# Antibody Fv variants against a VRR-NUC domain-containing protein

The target is a VRR-NUC domain-containing protein.

Target sequence: MREAVVENKLRNATKQRGGIALKFTSPGLAGVPDRLIILPGEKYAFVEVKRPGGKTRPIQKIRHQQLRNLGCKVYILDHPDNITDILNEIQAV

Starting design: VH: QVQLVQSGAEVKKPGASVKVSCKASGDTSTYFEFHWVRQAPGQGLEWMGYIDWEDGETKYHQNFKDRVTMTRDTSISTAYMELSRLRSDDTAVYYCARTYQSLYLRRLMDYWGQGTTVTVSS VL: DIVMSQSPSSLSASVGDRVTITCKSSQSLYDSYNKINYLAWYQQKPGKSPKLLIYWASIRYSGVPDRFSGSGSGTDFTLTISSLQPEDFATYYCQQSYNGWTFGQGTKLEIK

Every structure and outcome here reflects how a computational model sees the interface, and none is a laboratory measurement.

## Heavy-chain tyrosines and their surroundings

The first variant carries heavy Y100A in CDR-H3 (each chain is numbered sequentially), and predicted affinity falls sharply. In the starting design, this tyrosine rests against N82 in a target helix and hydrogen-bonds to it. The alanine variant cannot be placed reliably on the target, so the cause of the loss remains uncertain.

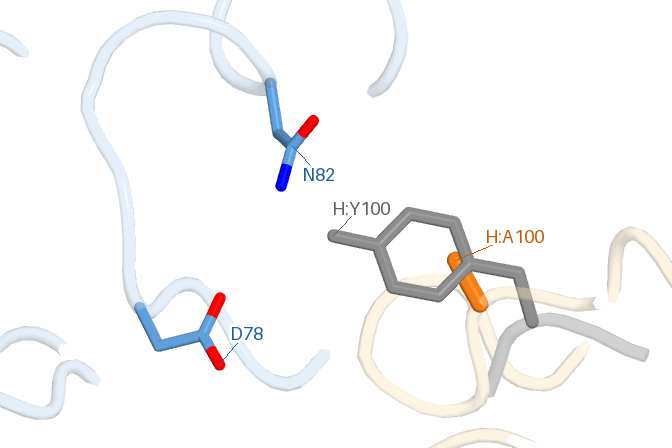
Heavy Y100A, with the old side chain in gray, the new one in orange, and target D78 and N82 in blue. Here and below, any dashes link polar atoms that lie close in one sampled model; a bond that most other predictions lack is treated as absent in the text.

Heavy Y31G, in CDR-H1, is strongly disfavored by the calculation. The tyrosine lies against target I76 and D78 and hydrogen-bonds to the backbone of target G54. No dependable structure emerges with glycine, which has no side chain to make these contacts and may also loosen the loop.

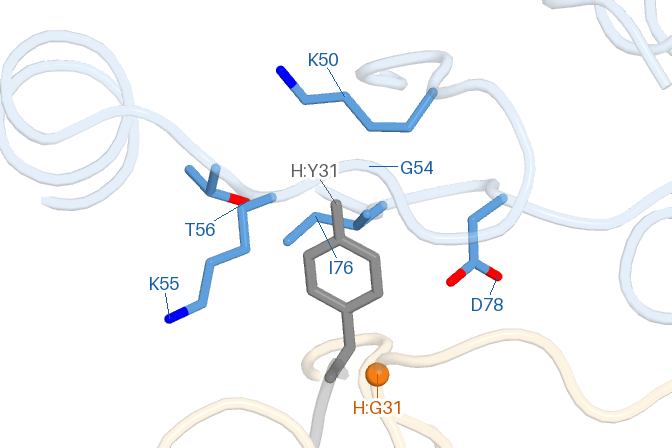
Heavy Y31G near target G54, T56, I76 and D78.

With heavy Y104F in CDR-H3, the Fv is predicted to bind far more weakly. The tyrosine sits against target R68, V74 and Y75 and hydrogen-bonds to the strand backbone at V74. Phenylalanine lacks only the hydroxyl, which suggests that this bond matters, although the variant's binding arrangement is unresolved.

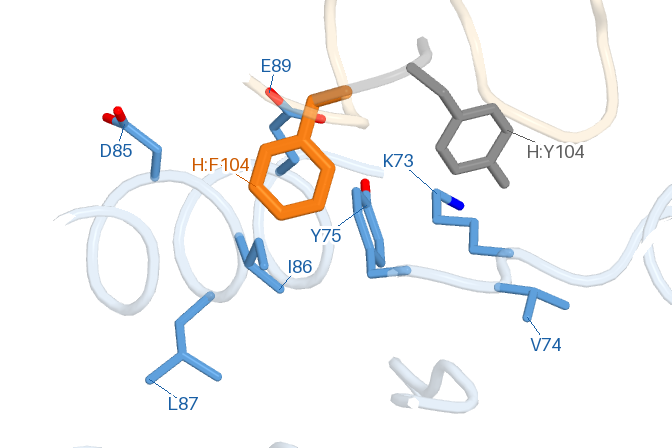
Heavy Y104F, laid onto the earlier design's pose, near target K73, V74 and Y75.

Heavy Y31M lowers predicted affinity greatly, and the starting design remains the best design so far. Methionine offers hydrophobic bulk, but neither a flat ring for target I76 and D78 nor a hydroxyl for target G54. Bulk alone seems insufficient, though there is no trustworthy complex to inspect.

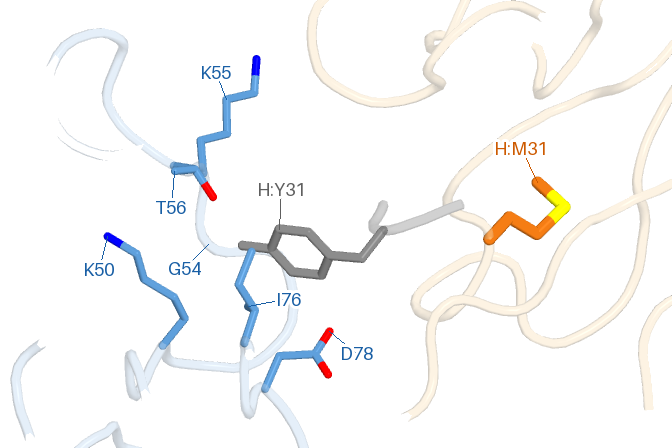
Heavy Y31M beside target G54, T56, I76 and D78.

Heavy E33R reverses a charge in CDR-H1, and predicted affinity rises. Neither side chain keeps a lasting contact with the target, but nearby heavy Y31 gains packing against target G54 and a hydrogen bond to the backbone of target T56. The benefit is probably indirect, perhaps through the seating of the loop. This becomes the best design so far, and the mutation is carried forward.

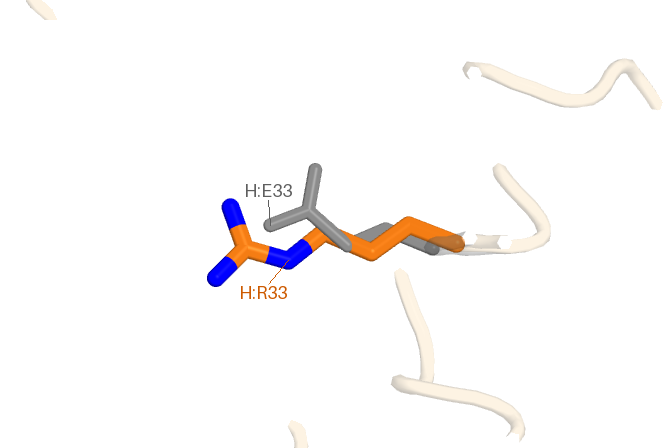
Heavy E33R, with no target residue close enough to be drawn.

## The light-chain edge and CDR-H3

Light K35N, in CDR-L1, leaves predicted affinity essentially unchanged and is not kept. The lysine only grazes V93 at the end of the target chain, and asparagine finds no consistent partner. So peripheral a contact appears to contribute little.

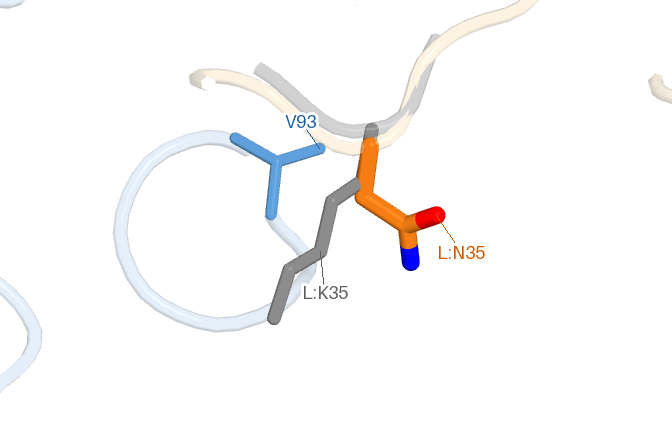
Light K35N next to target V93.

The calculation strongly disfavors heavy S102F in CDR-H3. Serine hydrogen-bonds to the strand backbone at target I76, whereas phenylalanine merely brushes target Y75 and I76. Heavy T28 and the heavy T30 backbone gain contacts with target H79 and D78, respectively, but heavy T30 loses its bond to target G54 and heavy E54 loses packing and a bond at target T56. A bulky ring in place of a small polar group probably shifts the fit.

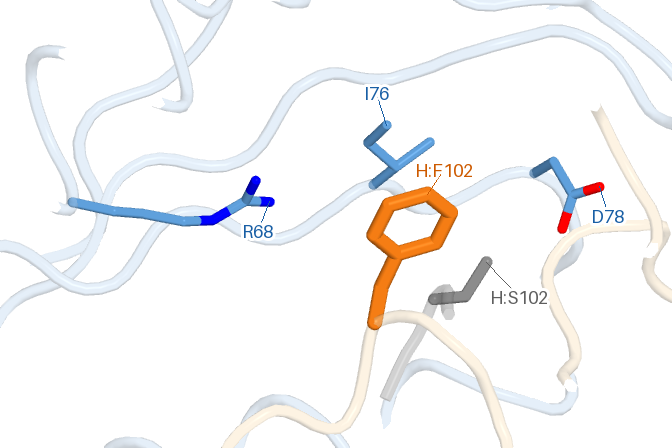
Heavy S102F near target R68, I76 and D78.

Heavy Y104F, now made alongside heavy R33, brings a steep fall in predicted affinity. The tyrosine has the same partners as before, target R68, V74 and Y75, and the variant again yields no reliable complex. The change in CDR-H1 apparently cannot offset the missing hydroxyl.

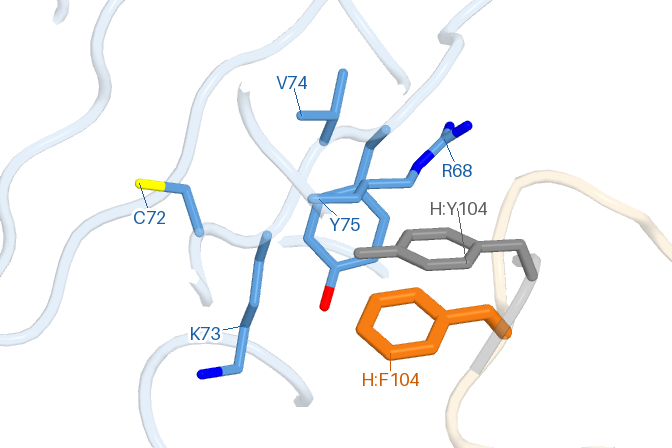
Heavy Y104F with target R68, V74 and Y75.

Heavy Y100E is predicted to bind about as tightly as the best design so far and is not retained. Here the tyrosine hydrogen-bonds to target D78 and N82 and leans on the latter. Glutamate holds no persistent contact, and light N34 also stops packing against target K73. The tyrosine's contacts thus seem dispensable in this design. They do not explain why alanine fares so much worse, although that mutation was made without heavy R33.

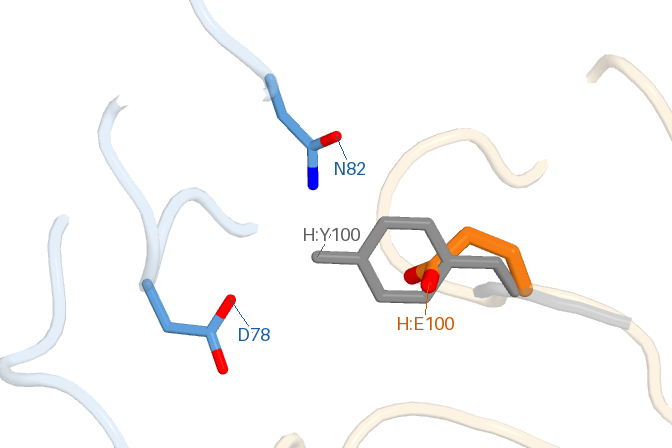
Heavy Y100E beside target D78 and N82.

Predicted affinity drops steeply with heavy S102L. Leucine cannot reproduce the serine's hydrogen bond to the backbone of target I76, and the variant has no well-defined placement. Together with the phenylalanine result, this suggests that the site needs a small polar side chain.

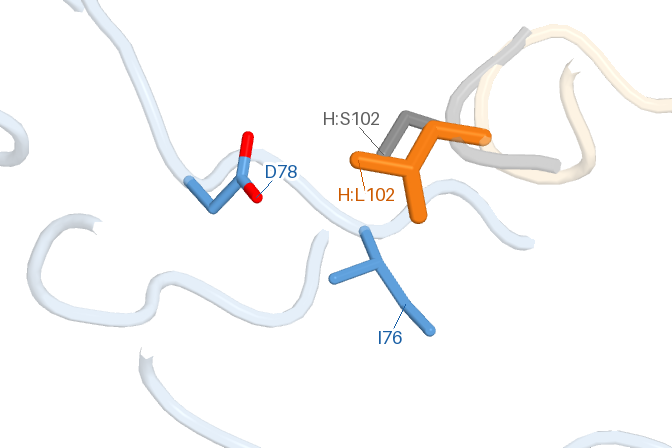
Heavy S102L near target I76 and D78.

The variant with heavy L105R in CDR-H3 is predicted to bind much more weakly. Leucine lies against target K73. Arginine keeps that contact and adds hydrogen bonds to target Y75 and the backbone of target E89, but it brings a positive charge close to the lysine. Light N34 loses its bond to that lysine, while heavy Y31 and R106 lose packing against target G54 and D85, respectively. Repulsion and these losses likely outweigh the new bonds.

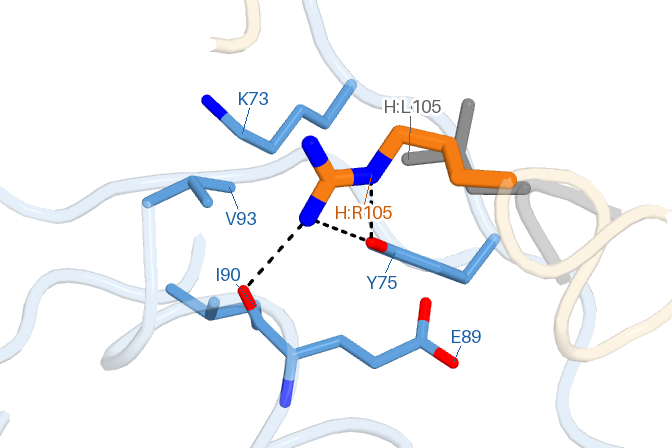
Heavy L105R among target K73, Y75 and E89.

Heavy L103I, also in CDR-H3, is heavily disfavored by the calculation. Leucine rests on D85 in the target helix. Isoleucine touches both that residue and target N82, while light N34 loses its packing against target K73. These small changes do not account for so large a loss, though branching nearer the backbone may suit the loop poorly.

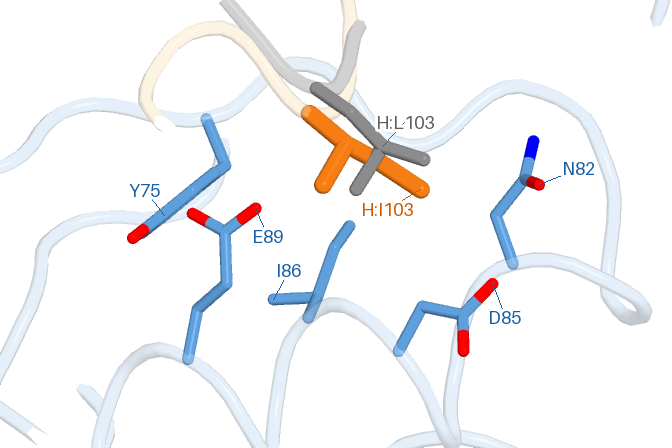
Heavy L103I beside target N82, D85 and I86.

## The target's glycine-rich loop and nearby strand

Heavy T30I, in CDR-H1, is predicted to bind more tightly. Threonine touches target G53 and hydrogen-bonds to the backbone of target G54. Isoleucine gives up that bond and lies against target G53 and K55. Heavy Y31 loses packing at target G54, and heavy E54 loses packing and a bond at target T56. Nonpolar contact with the lysine's long aliphatic stem may more than repay these costs. The mutation joins heavy E33R in the best design so far.

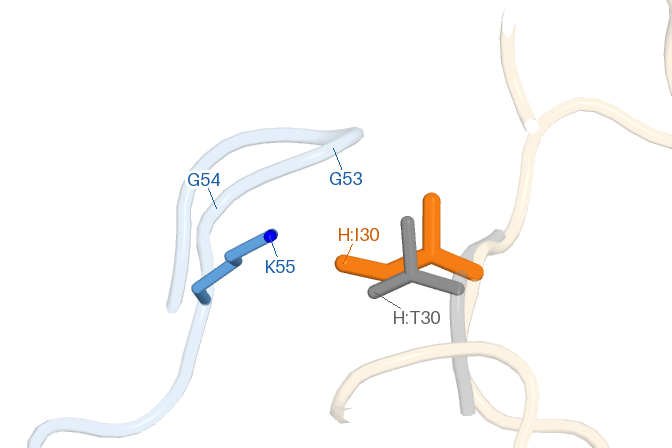
Heavy T30I next to target G53, G54 and K55.

When heavy Y104F is added to this design, predicted affinity falls by a wide margin. This time the ring can be placed: it touches target K73 and Y75, without the packing on target R68 and V74 or the backbone bond. New contacts from heavy T28, I30 and L105 to target H79, D78 and E89, respectively, do not compensate. The hydroxyl probably anchors the ring along the strand.

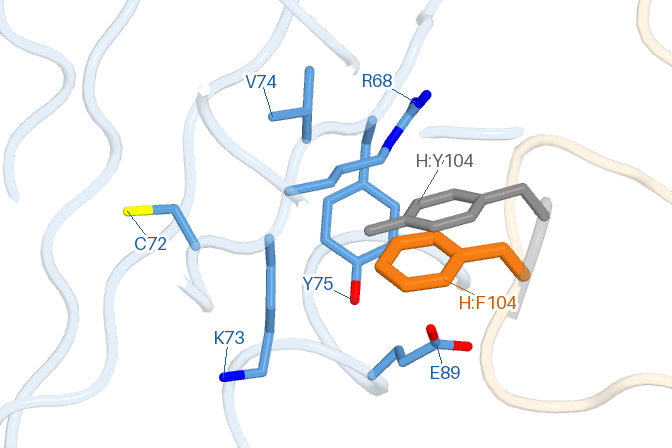
Heavy Y104F near target R68, K73, V74 and Y75.

## The target's C-terminal helix

Light W56R, in CDR-L2, is predicted to weaken binding greatly. Tryptophan lies against target E89. Arginine keeps that contact and adds a salt bridge, and heavy L103 gains packing against target Y75, so the contacts alone do not explain the result. The broad indole ring may be worth more than another positive charge at a glutamate that pairs with heavy R106.

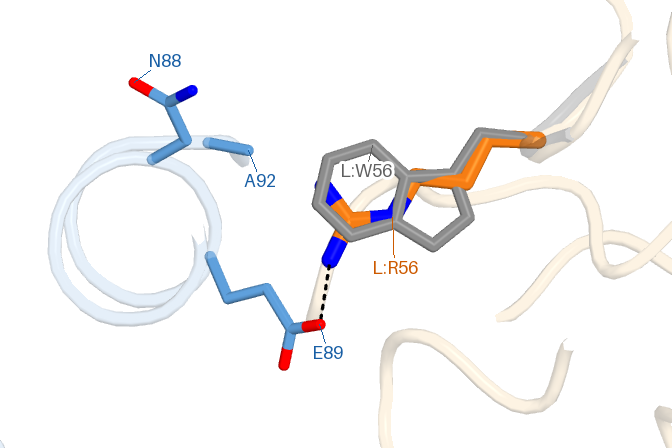
Light W56R, with the old binder laid onto the new pose, near target N88, E89 and A92.

Heavy Y100N is favored by the calculation and is kept. Asparagine preserves the hydrogen bond to target N82 without the tyrosine's packing. In CDR-H1, the heavy I30 backbone gains a bond to target D78, and heavy Y31 again rests against target G54. A compact polar residue may let the neighboring loop settle more closely.

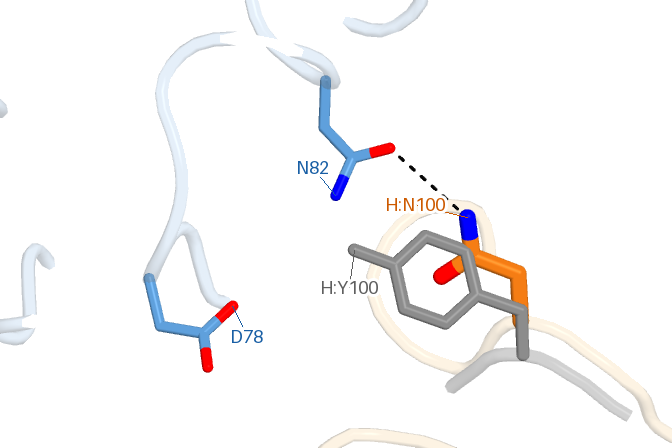
Heavy Y100N beside target D78 and N82.

## The interface as a whole

The best design overall combines heavy T30I, E33R and Y100N. It is predicted to bind far more tightly than the starting design, and its interface is modelled with confidence.

Final design: VH: QVQLVQSGAEVKKPGASVKVSCKASGDTSIYFRFHWVRQAPGQGLEWMGYIDWEDGETKYHQNFKDRVTMTRDTSISTAYMELSRLRSDDTAVYYCARTNQSLYLRRLMDYWGQGTTVTVSS VL: DIVMSQSPSSLSASVGDRVTITCKSSQSLYDSYNKINYLAWYQQKPGKSPKLLIYWASIRYSGVPDRFSGSGSGTDFTLTISSLQPEDFATYYCQQSYNGWTFGQGTKLEIK

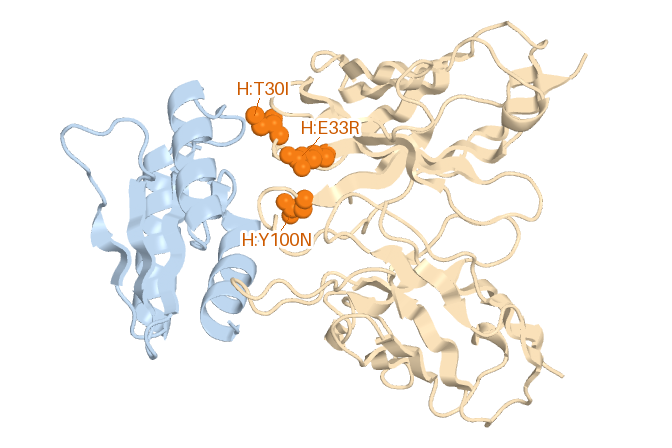
The final complex, with the target in pale blue, the binder in pale orange, and side chains that differ from the start as orange spheres.

The predictions favor side chains that hydrogen-bond to the target's backbone: tyrosine at heavy 31 for the loop at target G54 and T56, and serine at heavy 102 and tyrosine at heavy 104 for the strand at target I76 and V74. Around these, they favor nonpolar packing from isoleucine at heavy 30, leucines at heavy 103 and 105, and tryptophan at light 56. Asparagine is preferred at heavy 100 and arginine at heavy 33, while light 35 appears to matter little. Salt bridges from heavy E54 and D55 to target K61, and from heavy R106 to target D85 and E89, also appear in the model, although no variant tests them.

The calculations argue against removing the backbone-binding hydroxyls, putting large hydrophobic residues at heavy 102, trimming heavy 100 to alanine, placing positive charge beside target K73, or trading the tryptophan at light 56 for a salt bridge. Even isoleucine for leucine at heavy 103 is strongly disfavored, so side-chain shape appears to matter along with chemical class.